# Shaping a nanobody against a saposin B-type domain

The starting design is a nanobody (VHH) that rests its CDR2 and CDR3 loops against the helices of a saposin B-type domain-containing protein from Cuerna arida. All structures and effects described here come from a prediction model, and real binding may differ.

Target: MASWTFFVGILLIVSAQRWAEADNLVNLSQEILKKLKTLDAEIANGLGDEKCKSGVKTHADWLKKEVDVCLKAKRAEIRSACEQELAKYPAMIDNFVDTLQRGCRGY

Starting nanobody: QVQLVESGGGLVQAGGSLRLSCAASESISSVPAMGWFRQAPGPEREFVATISSFGGSTYYRNSVKGRFTISRDNAKNTVYLQMNNMKPEDTAVYYCAALQFFLAQLEDEAPYWGQGTQVTVSS

Modelled complex:
């Protein structure tokens, strides 16, 4: 009973992992686009100076363009390279949100 | 209009090293990515390496992975290609390029080009 339960748990983990790898670019892109919506709200409502807000907005627009281009890519090698680049964007967006919430202090 | 000037090409023996430089007339942080391409005899320039301005990710042609390193210096407005353990098949004219997105060279082949620098690897 414990051995069979362990075997079933391993099968479910392997299957989920394979599914996630097949859809990883789409999942990353959806996460990034959601975070960019939050960032846009912080830009609109933030207390930072206009140079800081304008700089953050420019970067946010380029990140969105990169997501859009990556989602159109068809070759597997391009999609894999996109996944590596886009994987870095969630942390970058979180840092921009934090910067705006601090009024761009130290920016 | 960005102007790109490559330098550092020349003759090197197999197994040797060269470092290419690309000086830009405008800030390299003002474009999404920079890259290096090369052309040996044949109809098309081939991708060598790309570096993202945002994530700092690098992407390499498989045949140069582990031997070539792309880097940049924003203060000097310069992009570099360090080429180690060079092989005769690396012989080409090398071009610096400003790219509209990180992997434009694989989907869209209309970047801004430099004039190129000759690299020759002798046996």
């Amino acid at each position: 009973m414990a051995s069979w339960t362990f075997f079933v748990g391993i099968l479910l983990i392997v299957s989920a992992q394979r599914w996630a790898e097949a859809d990883n670019l789409v999942n990353l892109s959806q996460e990034i686009l959601k975070k960019l919506k939050t960032l846009d709200a912080e830009i609109a409502n933030g207390l930072g100076d206009e140079k800081c807000k304008s700089g953050v907005k420019t970067h946010a627009d380029w990140l969105k363009k990169e997501v859009d281009v990556c989602l159109k890519a068809k070759r597997a090698e391009i999609r894999s390279a996109c996944e590596q680049e886009l994987a870095k964007y969630p942390a970058m967006i979180d840092n921009f949100v934090d910067t705006l919430q601090r009024g761009c202090r130290g920016y | 209009q960005v102007q790109l000037v490559e330098s550092g090409g020349g003759l090197v023996q197999a197994g040797g090293s060269l470092r290419l430089s690309c000086a830009a007339s405008e800030s390299i942080s003002s474009v999404p990515a920079m890259g290096w391409f090369r052309q040996a005899p044949g109809p098309e320039r081939e991708f060598v390496a790309t570096i993202s301005s945002f994530g700092g990710s690098t992407y390499y042609r498989n045949s140069v992975k582990g031997r070539f390193t792309i880097s940049r210096d924003n203060a000097k407005n310069t992009v570099y290609l360090q080429m180690n353990n060079m092989k005769p098949e690396d012989t080409a004219v090398y071009y610096c390029a400003a790219l509209q997105f990180f992997l434009a060279q694989l989907e869209d082949e209309a970047p801004y080009w430099g004039q190129g620098t000759q690299v020759t690897v002798s046996s």

Numbering runs sequentially along each chain. In CDR2, F54 lies against target H59, W62, L63 and M92, while S52, S57 and the G55 backbone hydrogen-bond to target E85. In CDR3, F101, L103 and L106 cover target V69, I78, A81 and C82. Mutations are always in the nanobody, and each mutant is compared with the reference, the best design so far.

## 1. G55T, G56I

G55 bonds to target E85 through its backbone, and G56 grazes target K88. What happens when both gain side chains?

Prediction: The modelled interface improves greatly, and this mutant becomes the reference. T55 hydrogen-bonds to target E85 and nestles against E85, K88 and M92, while I56 makes no lasting contact. Nanobody S52 loses its bond to E85, but F54 reaches target F96 and the L103 backbone bonds to target E66. Threonine's hydroxyl and methyl plausibly suit this partly charged, partly oily site, though I56 may contribute by shaping the loop.

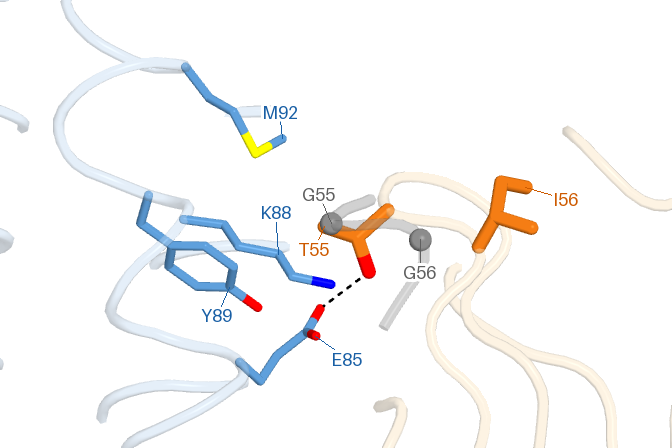
G55T and G56I, with old residues in gray, new side chains in orange, and target E85, K88, Y89 and M92 in blue. The close-ups each come from a single predicted structure, whose polar contacts are dashed; only those that persist from model to model count as bonds in the text.

## 2. F54W, F102Y

F54 sits among target H59, L63, M92 and F96, while F102 contacts target E66 and E85. How do larger aromatics fare?

Prediction: The mutant ranks far lower. W54 gains a hydrogen bond to target H59 and contact with W62 but leaves L63, and nanobody F101 loses target E66. Y102 keeps the old contacts. Larger, more polar rings may fit less snugly despite the added bond.

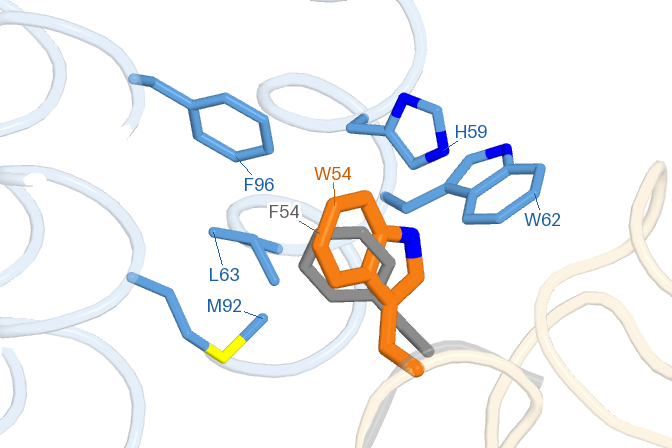
F54W among target H59, W62, L63, M92 and F96.

## 3. S30K, T55G, F101Y

S30 skims target W62, T55 bonds to target E85, and F101 covers target K65, E66 and V69. What does replacing all three do?

Prediction: The calculation strongly disfavors it. Y101 keeps the same partners and K30 stays peripheral, but G55 has no stable contact. Losing threonine is the likeliest cause, although it is not isolated.

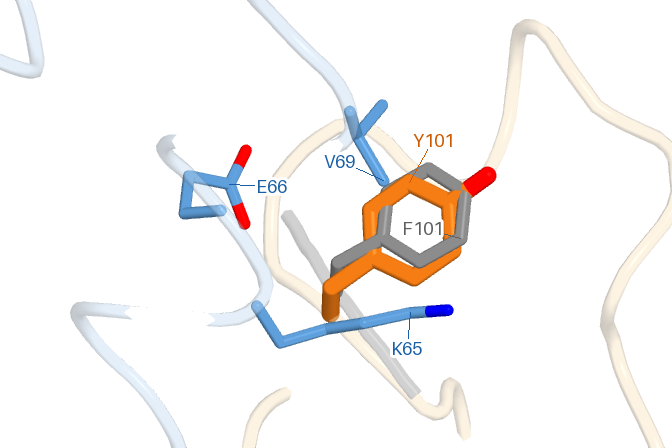
F101Y beside target K65, E66 and V69.

## 4. S52F, T55I

S52 lies at the edge of target E85, to which T55 hydrogen-bonds. What if both become hydrophobic?

Prediction: The pair ranks far worse, and the nanobody cannot be placed reliably. Bulky nonpolar groups may crowd the target carboxylate while depriving it of a partner.

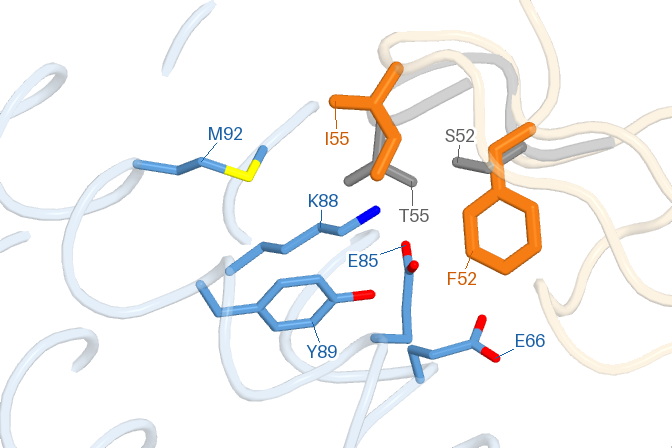
T55I and S52F, laid onto the reference pose, near target E66, E85, K88 and M92.

## 5. S30N, Y59N

S30 brushes target W62, and Y59 rests on target I78 and A81. How does asparagine serve at both positions?

Prediction: The modelled interface deteriorates sharply. N30 remains marginal and N59 has no steady partner, probably because it is too short and polar to cover that nonpolar patch.

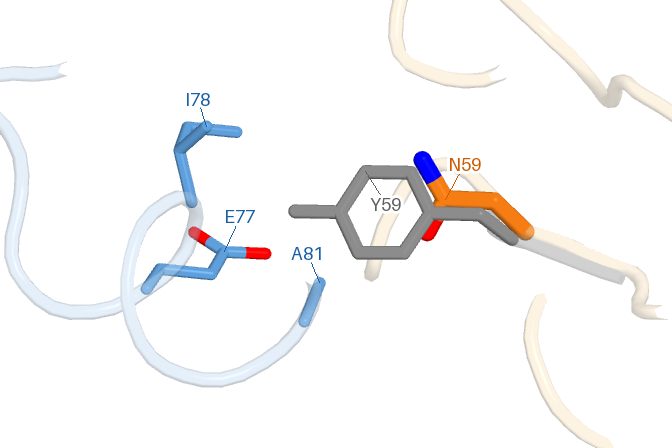
Y59N near target E77, I78 and A81.

## 6. P32Y, T55S, F102I

P32 leans on target W62, T55 and F102 meet target E85, and the F102 backbone bonds to target E66. What follows from changing them together?

Prediction: The combination is predicted to be very damaging. No dependable pose emerges, so contacts cannot explain why. Keeping a hydroxyl at position 55 is not enough in this company.

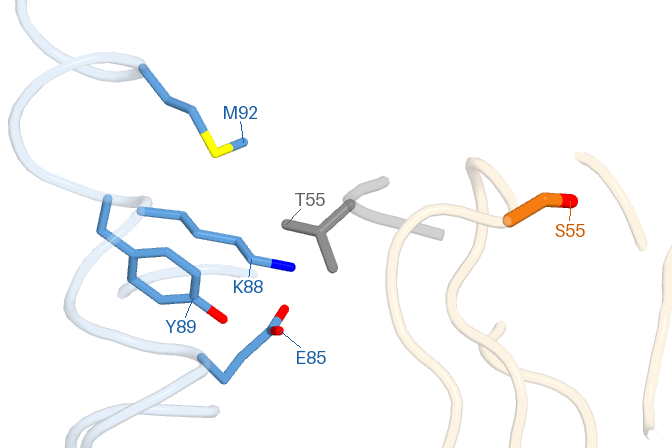
T55S, overlaid on the reference pose, with target E85, K88, Y89 and M92.

## 7. S29F, S52T, L103K

S29 and S52 lightly touch target W62 and E85, respectively, while L103 lies on target A81 and C82. How are these replacements received?

Prediction: They are heavily disfavored, and the binding pose is uncertain. Placing lysine's charge on a nonpolar patch is a plausible cause, though the other mutations may share the blame.

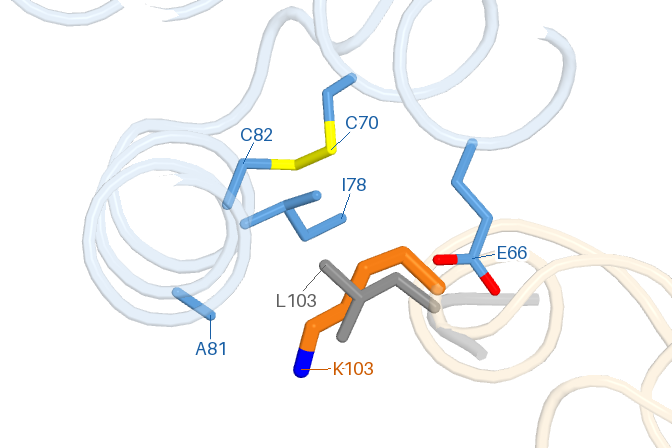
L103K with target E66, C70, I78, A81 and C82.

## 8. S30K, T55F, Q105F

S30 grazes target W62, while T55 and Q105 hydrogen-bond to target E85 and R75, respectively. What do a lysine and two phenylalanines bring?

Prediction: This design ranks much lower. F55 reaches target L63 and M92 but lacks the bond to E85, and F105 finds no regular partner. Nanobody F54 loses L63, suggesting that the neighboring rings compete for space.

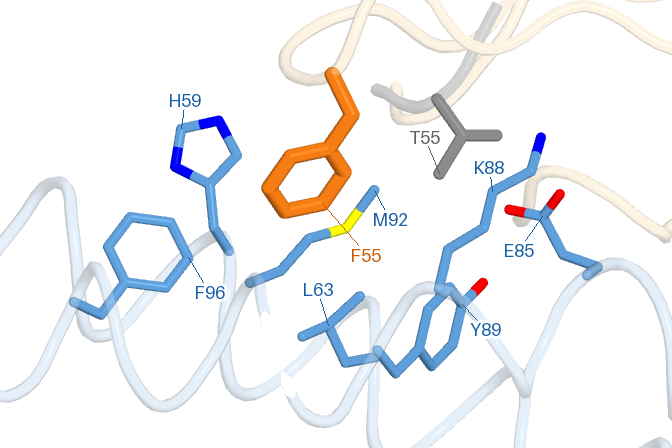
T55F amid target L63, E85, K88, M92 and F96.

## 9. V31L, T55I, Q100K

V31 and Q100 only just reach target W62 and K65, respectively, whereas T55 engages target E85, K88 and M92. Where does this trio rank?

Prediction: It ranks far worse, with no trustworthy pose. Isoleucine's side chain cannot bond to target E85, and K100 might repel target K65, but the effects cannot be separated.

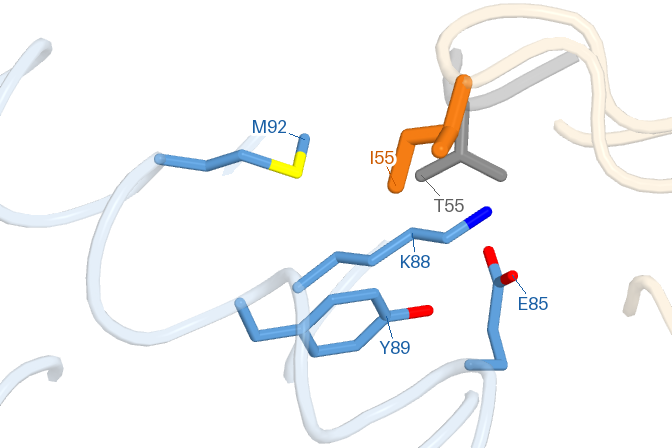
T55I, placed on the reference pose, beside target E85, K88, Y89 and M92.

## 10. S29D, S30M, Q105L

Both serines skim target W62, and Q105 bonds to target R75 while resting on I78. What is the effect of exchanging them?

Prediction: The modelled interface deteriorates. D29 and M30 stay peripheral, while L105 loses the bond and scarcely meets target I78. Nanobody Y59 gains a hydrogen bond to target E77, but F101 loses target E66. Target R75 probably prefers a polar partner.

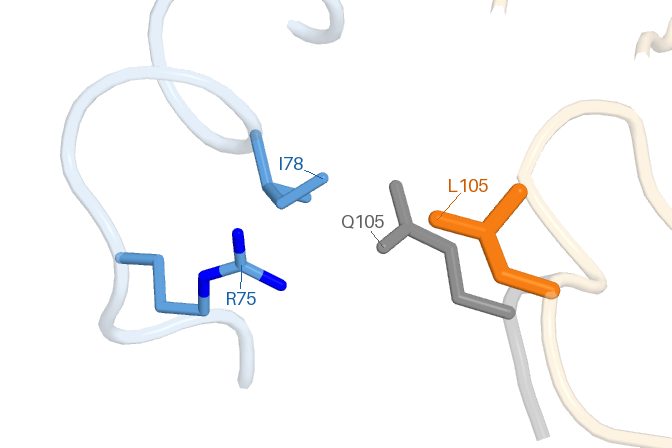
Q105L next to target R75 and I78.

## 11. S30L, V31L

S30 and V31 sit at the fringe of target W62. What happens with two leucines beside that ring?

Prediction: The calculation disfavors them by a wide margin. Neither leucine settles onto W62. Nanobody F54 trades target F96 for W62, T55 loses target M92, and F101 loses target E66, suggesting that bulk in CDR1 shifts the other loops.

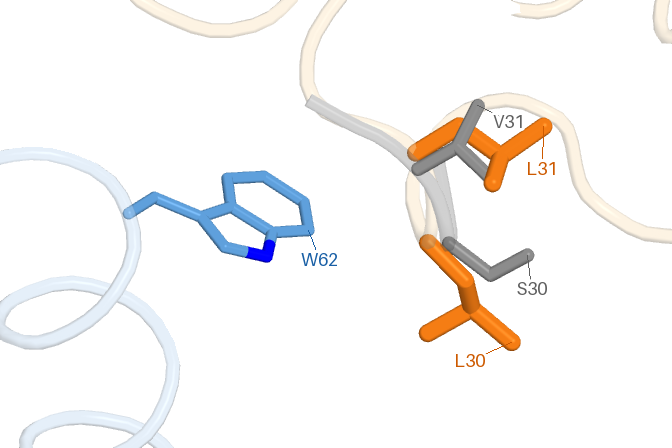
S30L and V31L near target W62.

## 12. P32Y, Q100Y

P32 presses against target W62, and Q100 brushes target K65. How do tyrosines compare?

Prediction: They rank far lower and leave the pose unresolved. Both mutants containing P32Y fare badly, hinting that compact, rigid proline matters, though neither tests it alone.

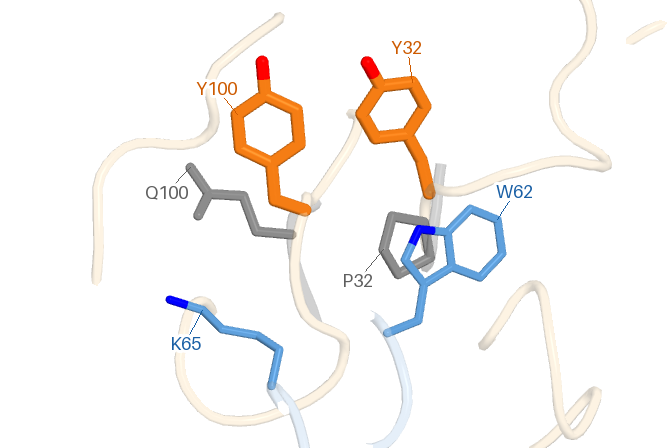
P32Y and Q100Y, superimposed on the reference pose, with target W62 and K65.

## 13. S30T, Y59H

S30 borders target W62, and Y59 covers target I78 and A81. What comes of these fairly conservative swaps?

Prediction: They are predicted to be highly damaging. T30 stays marginal, H59 of the nanobody only grazes target E77, I78 and A81, and T55 and F101 lose some packing. As with asparagine, a smaller side chain seems unable to replace tyrosine.

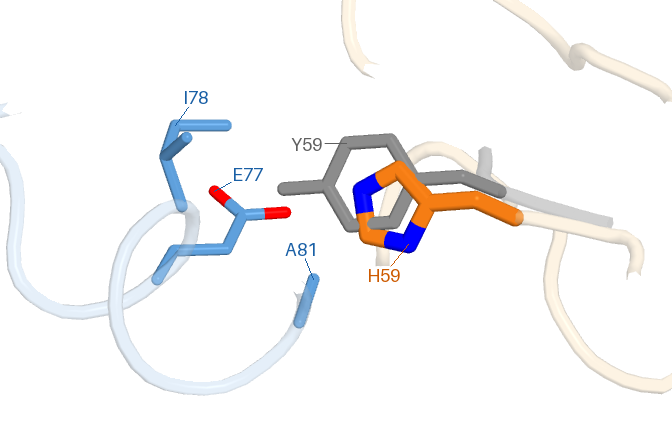
Y59H facing target E77, I78 and A81.

## 14. T55V, F102Y

T55 hydrogen-bonds to target E85, and F102 lies against the same residue. What if the first loses a hydroxyl and the second gains one?

Prediction: The mutant ranks much worse and has no reliable pose. Valine nearly matches threonine's shape, which points to the hydroxyl, but F102Y also appears in disfavored mutant 2 and may carry its own cost.

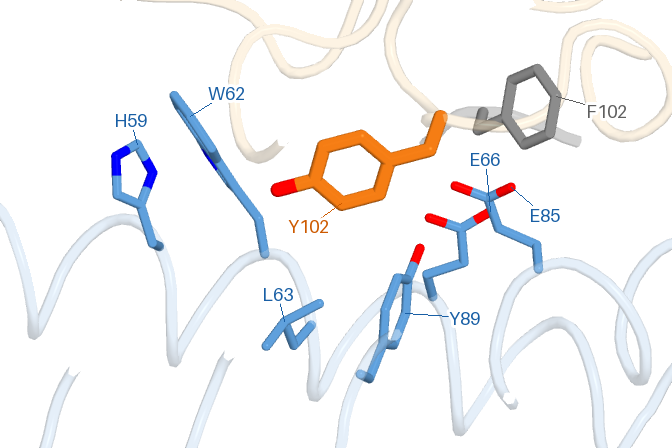
F102Y surrounded by target W62, L63, E66, E85 and Y89.

## 15. S30M, Q100W, Q105E

S30 and Q100 skirt target W62 and K65, respectively, and Q105 bonds to target R75. How does this combination perform?

Prediction: It is strongly disfavored by the calculation. With the pose uncertain, no contacts reveal which mutation is responsible.

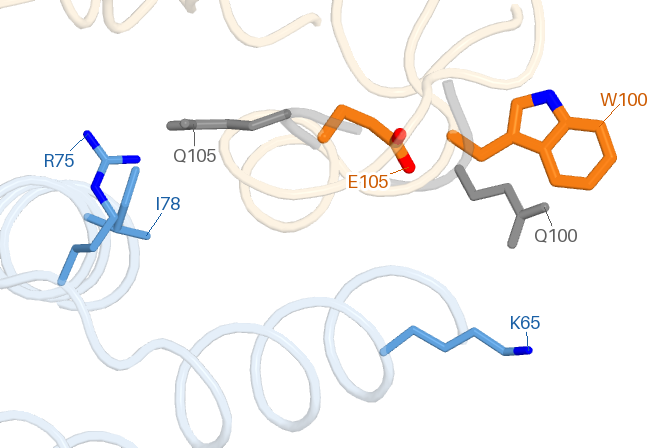
Q105E and Q100W with target K65, R75 and I78.

## 16. S29N, Q105E, P111L

S29 brushes target W62, Q105 contacts target R75 and I78, and P111 has no persistent target contact. What results from mutating these three?

Prediction: The set is predicted to be advantageous and becomes the reference. E105 forms a salt bridge with target R75, N29 stays peripheral and L111 remains unengaged, while nanobody Y59 loses target I78. The charge pair is the likeliest benefit, though not isolated. This suggests that mutant 15 suffers from S30M or Q100W.

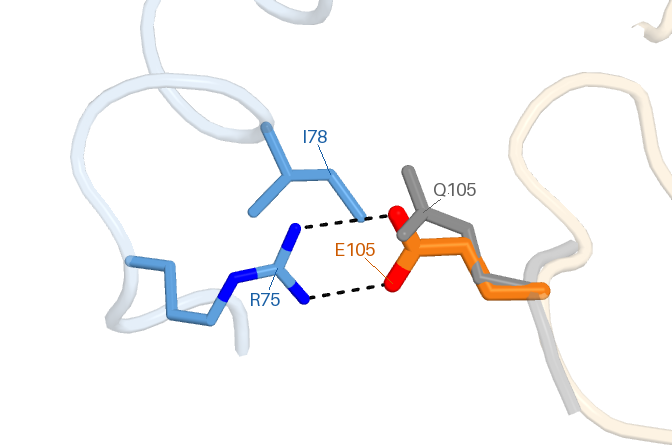
Q105E alongside target R75 and I78.

## 17. P32I, S52R, Y59I

P32 rests on target W62, S52 grazes target E85, and Y59 meets target A81. What do an arginine and two isoleucines change?

Prediction: The design ranks far lower, without a credible pose. Arginine could in principle pair with target E85 but may lack room, and both isoleucines replace residues that pack against the target.

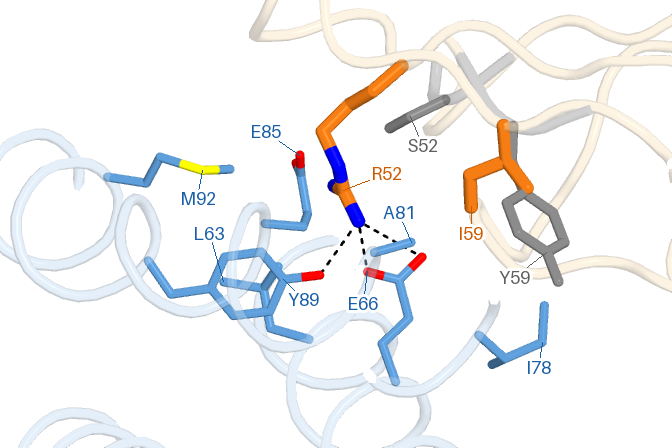
S52R and Y59I near target E66, I78, A81 and E85.

## 18. S30D, F54Y, L103M

S30 skims target W62, F54 contacts target H59, L63, M92 and F96, and L103 covers target I78, A81 and C82. How does the interface respond?

Prediction: The mutant ranks worse. Y54 keeps target M92 and F96 but loses H59 and L63, M103 loses target C82, and D30 remains marginal. Phenylalanine and leucine seem to match these largely nonpolar surfaces more closely.

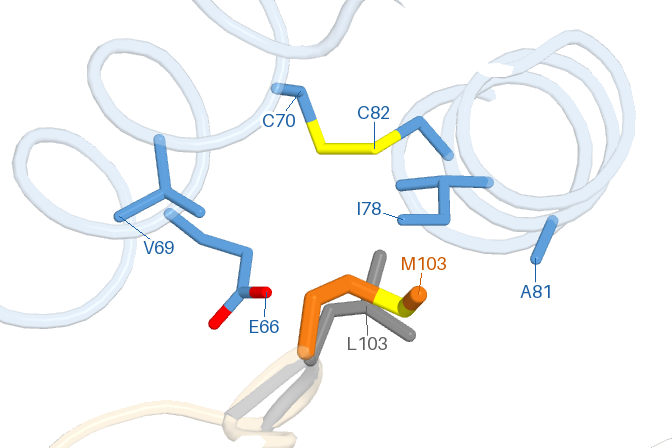
L103M among target E66, V69, I78, A81 and C82.

## The final design

Mutant 16 is the best overall. It carries S29N, G55T, G56I, Q105E and P111L, ranks far better than the start, and has a confidently predicted interface.

Final nanobody: QVQLVESGGGLVQAGGSLRLSCAASESINSVPAMGWFRQAPGPEREFVATISSFTISTYYRNSVKGRFTISRDNAKNTVYLQMNNMKPEDTAVYYCAALQFFLAELEDEALYWGQGTQVTVSS

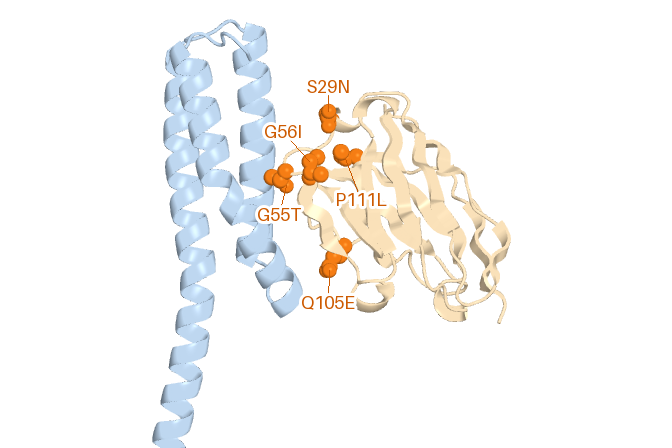
The final complex, with the target in pale blue, the nanobody in pale orange, and side chains that differ from the start as orange spheres.

## What does this target want from a binder?

The predictions favor closely fitted hydrophobic side chains, together with polar partners for the target's charges. In CDR2, that means phenylalanine at 54 against target H59, L63, M92 and F96, threonine at 55 and serine at 57 engaging target E85 and K88, and tyrosine at 59 over target A81.

In CDR3, they favor phenylalanine at 101 along target K65, E66 and V69, phenylalanine at 102 against target E85, and leucine at 103 on target I78, A81 and C82. The backbones of 102 and 103 bond to target E66, and glutamate at 105 pairs with target R75. CDR1 contributes proline at 32 against target W62.

Because every mutant combines mutations, the warnings are inferences. The predictions argue against adding bulk at 30 to 32, 52 or 100, enlarging the rings at 54 and 102, shrinking 59, putting a charge at 103, and replacing the polar side chains at 55 and 105 with purely hydrophobic ones.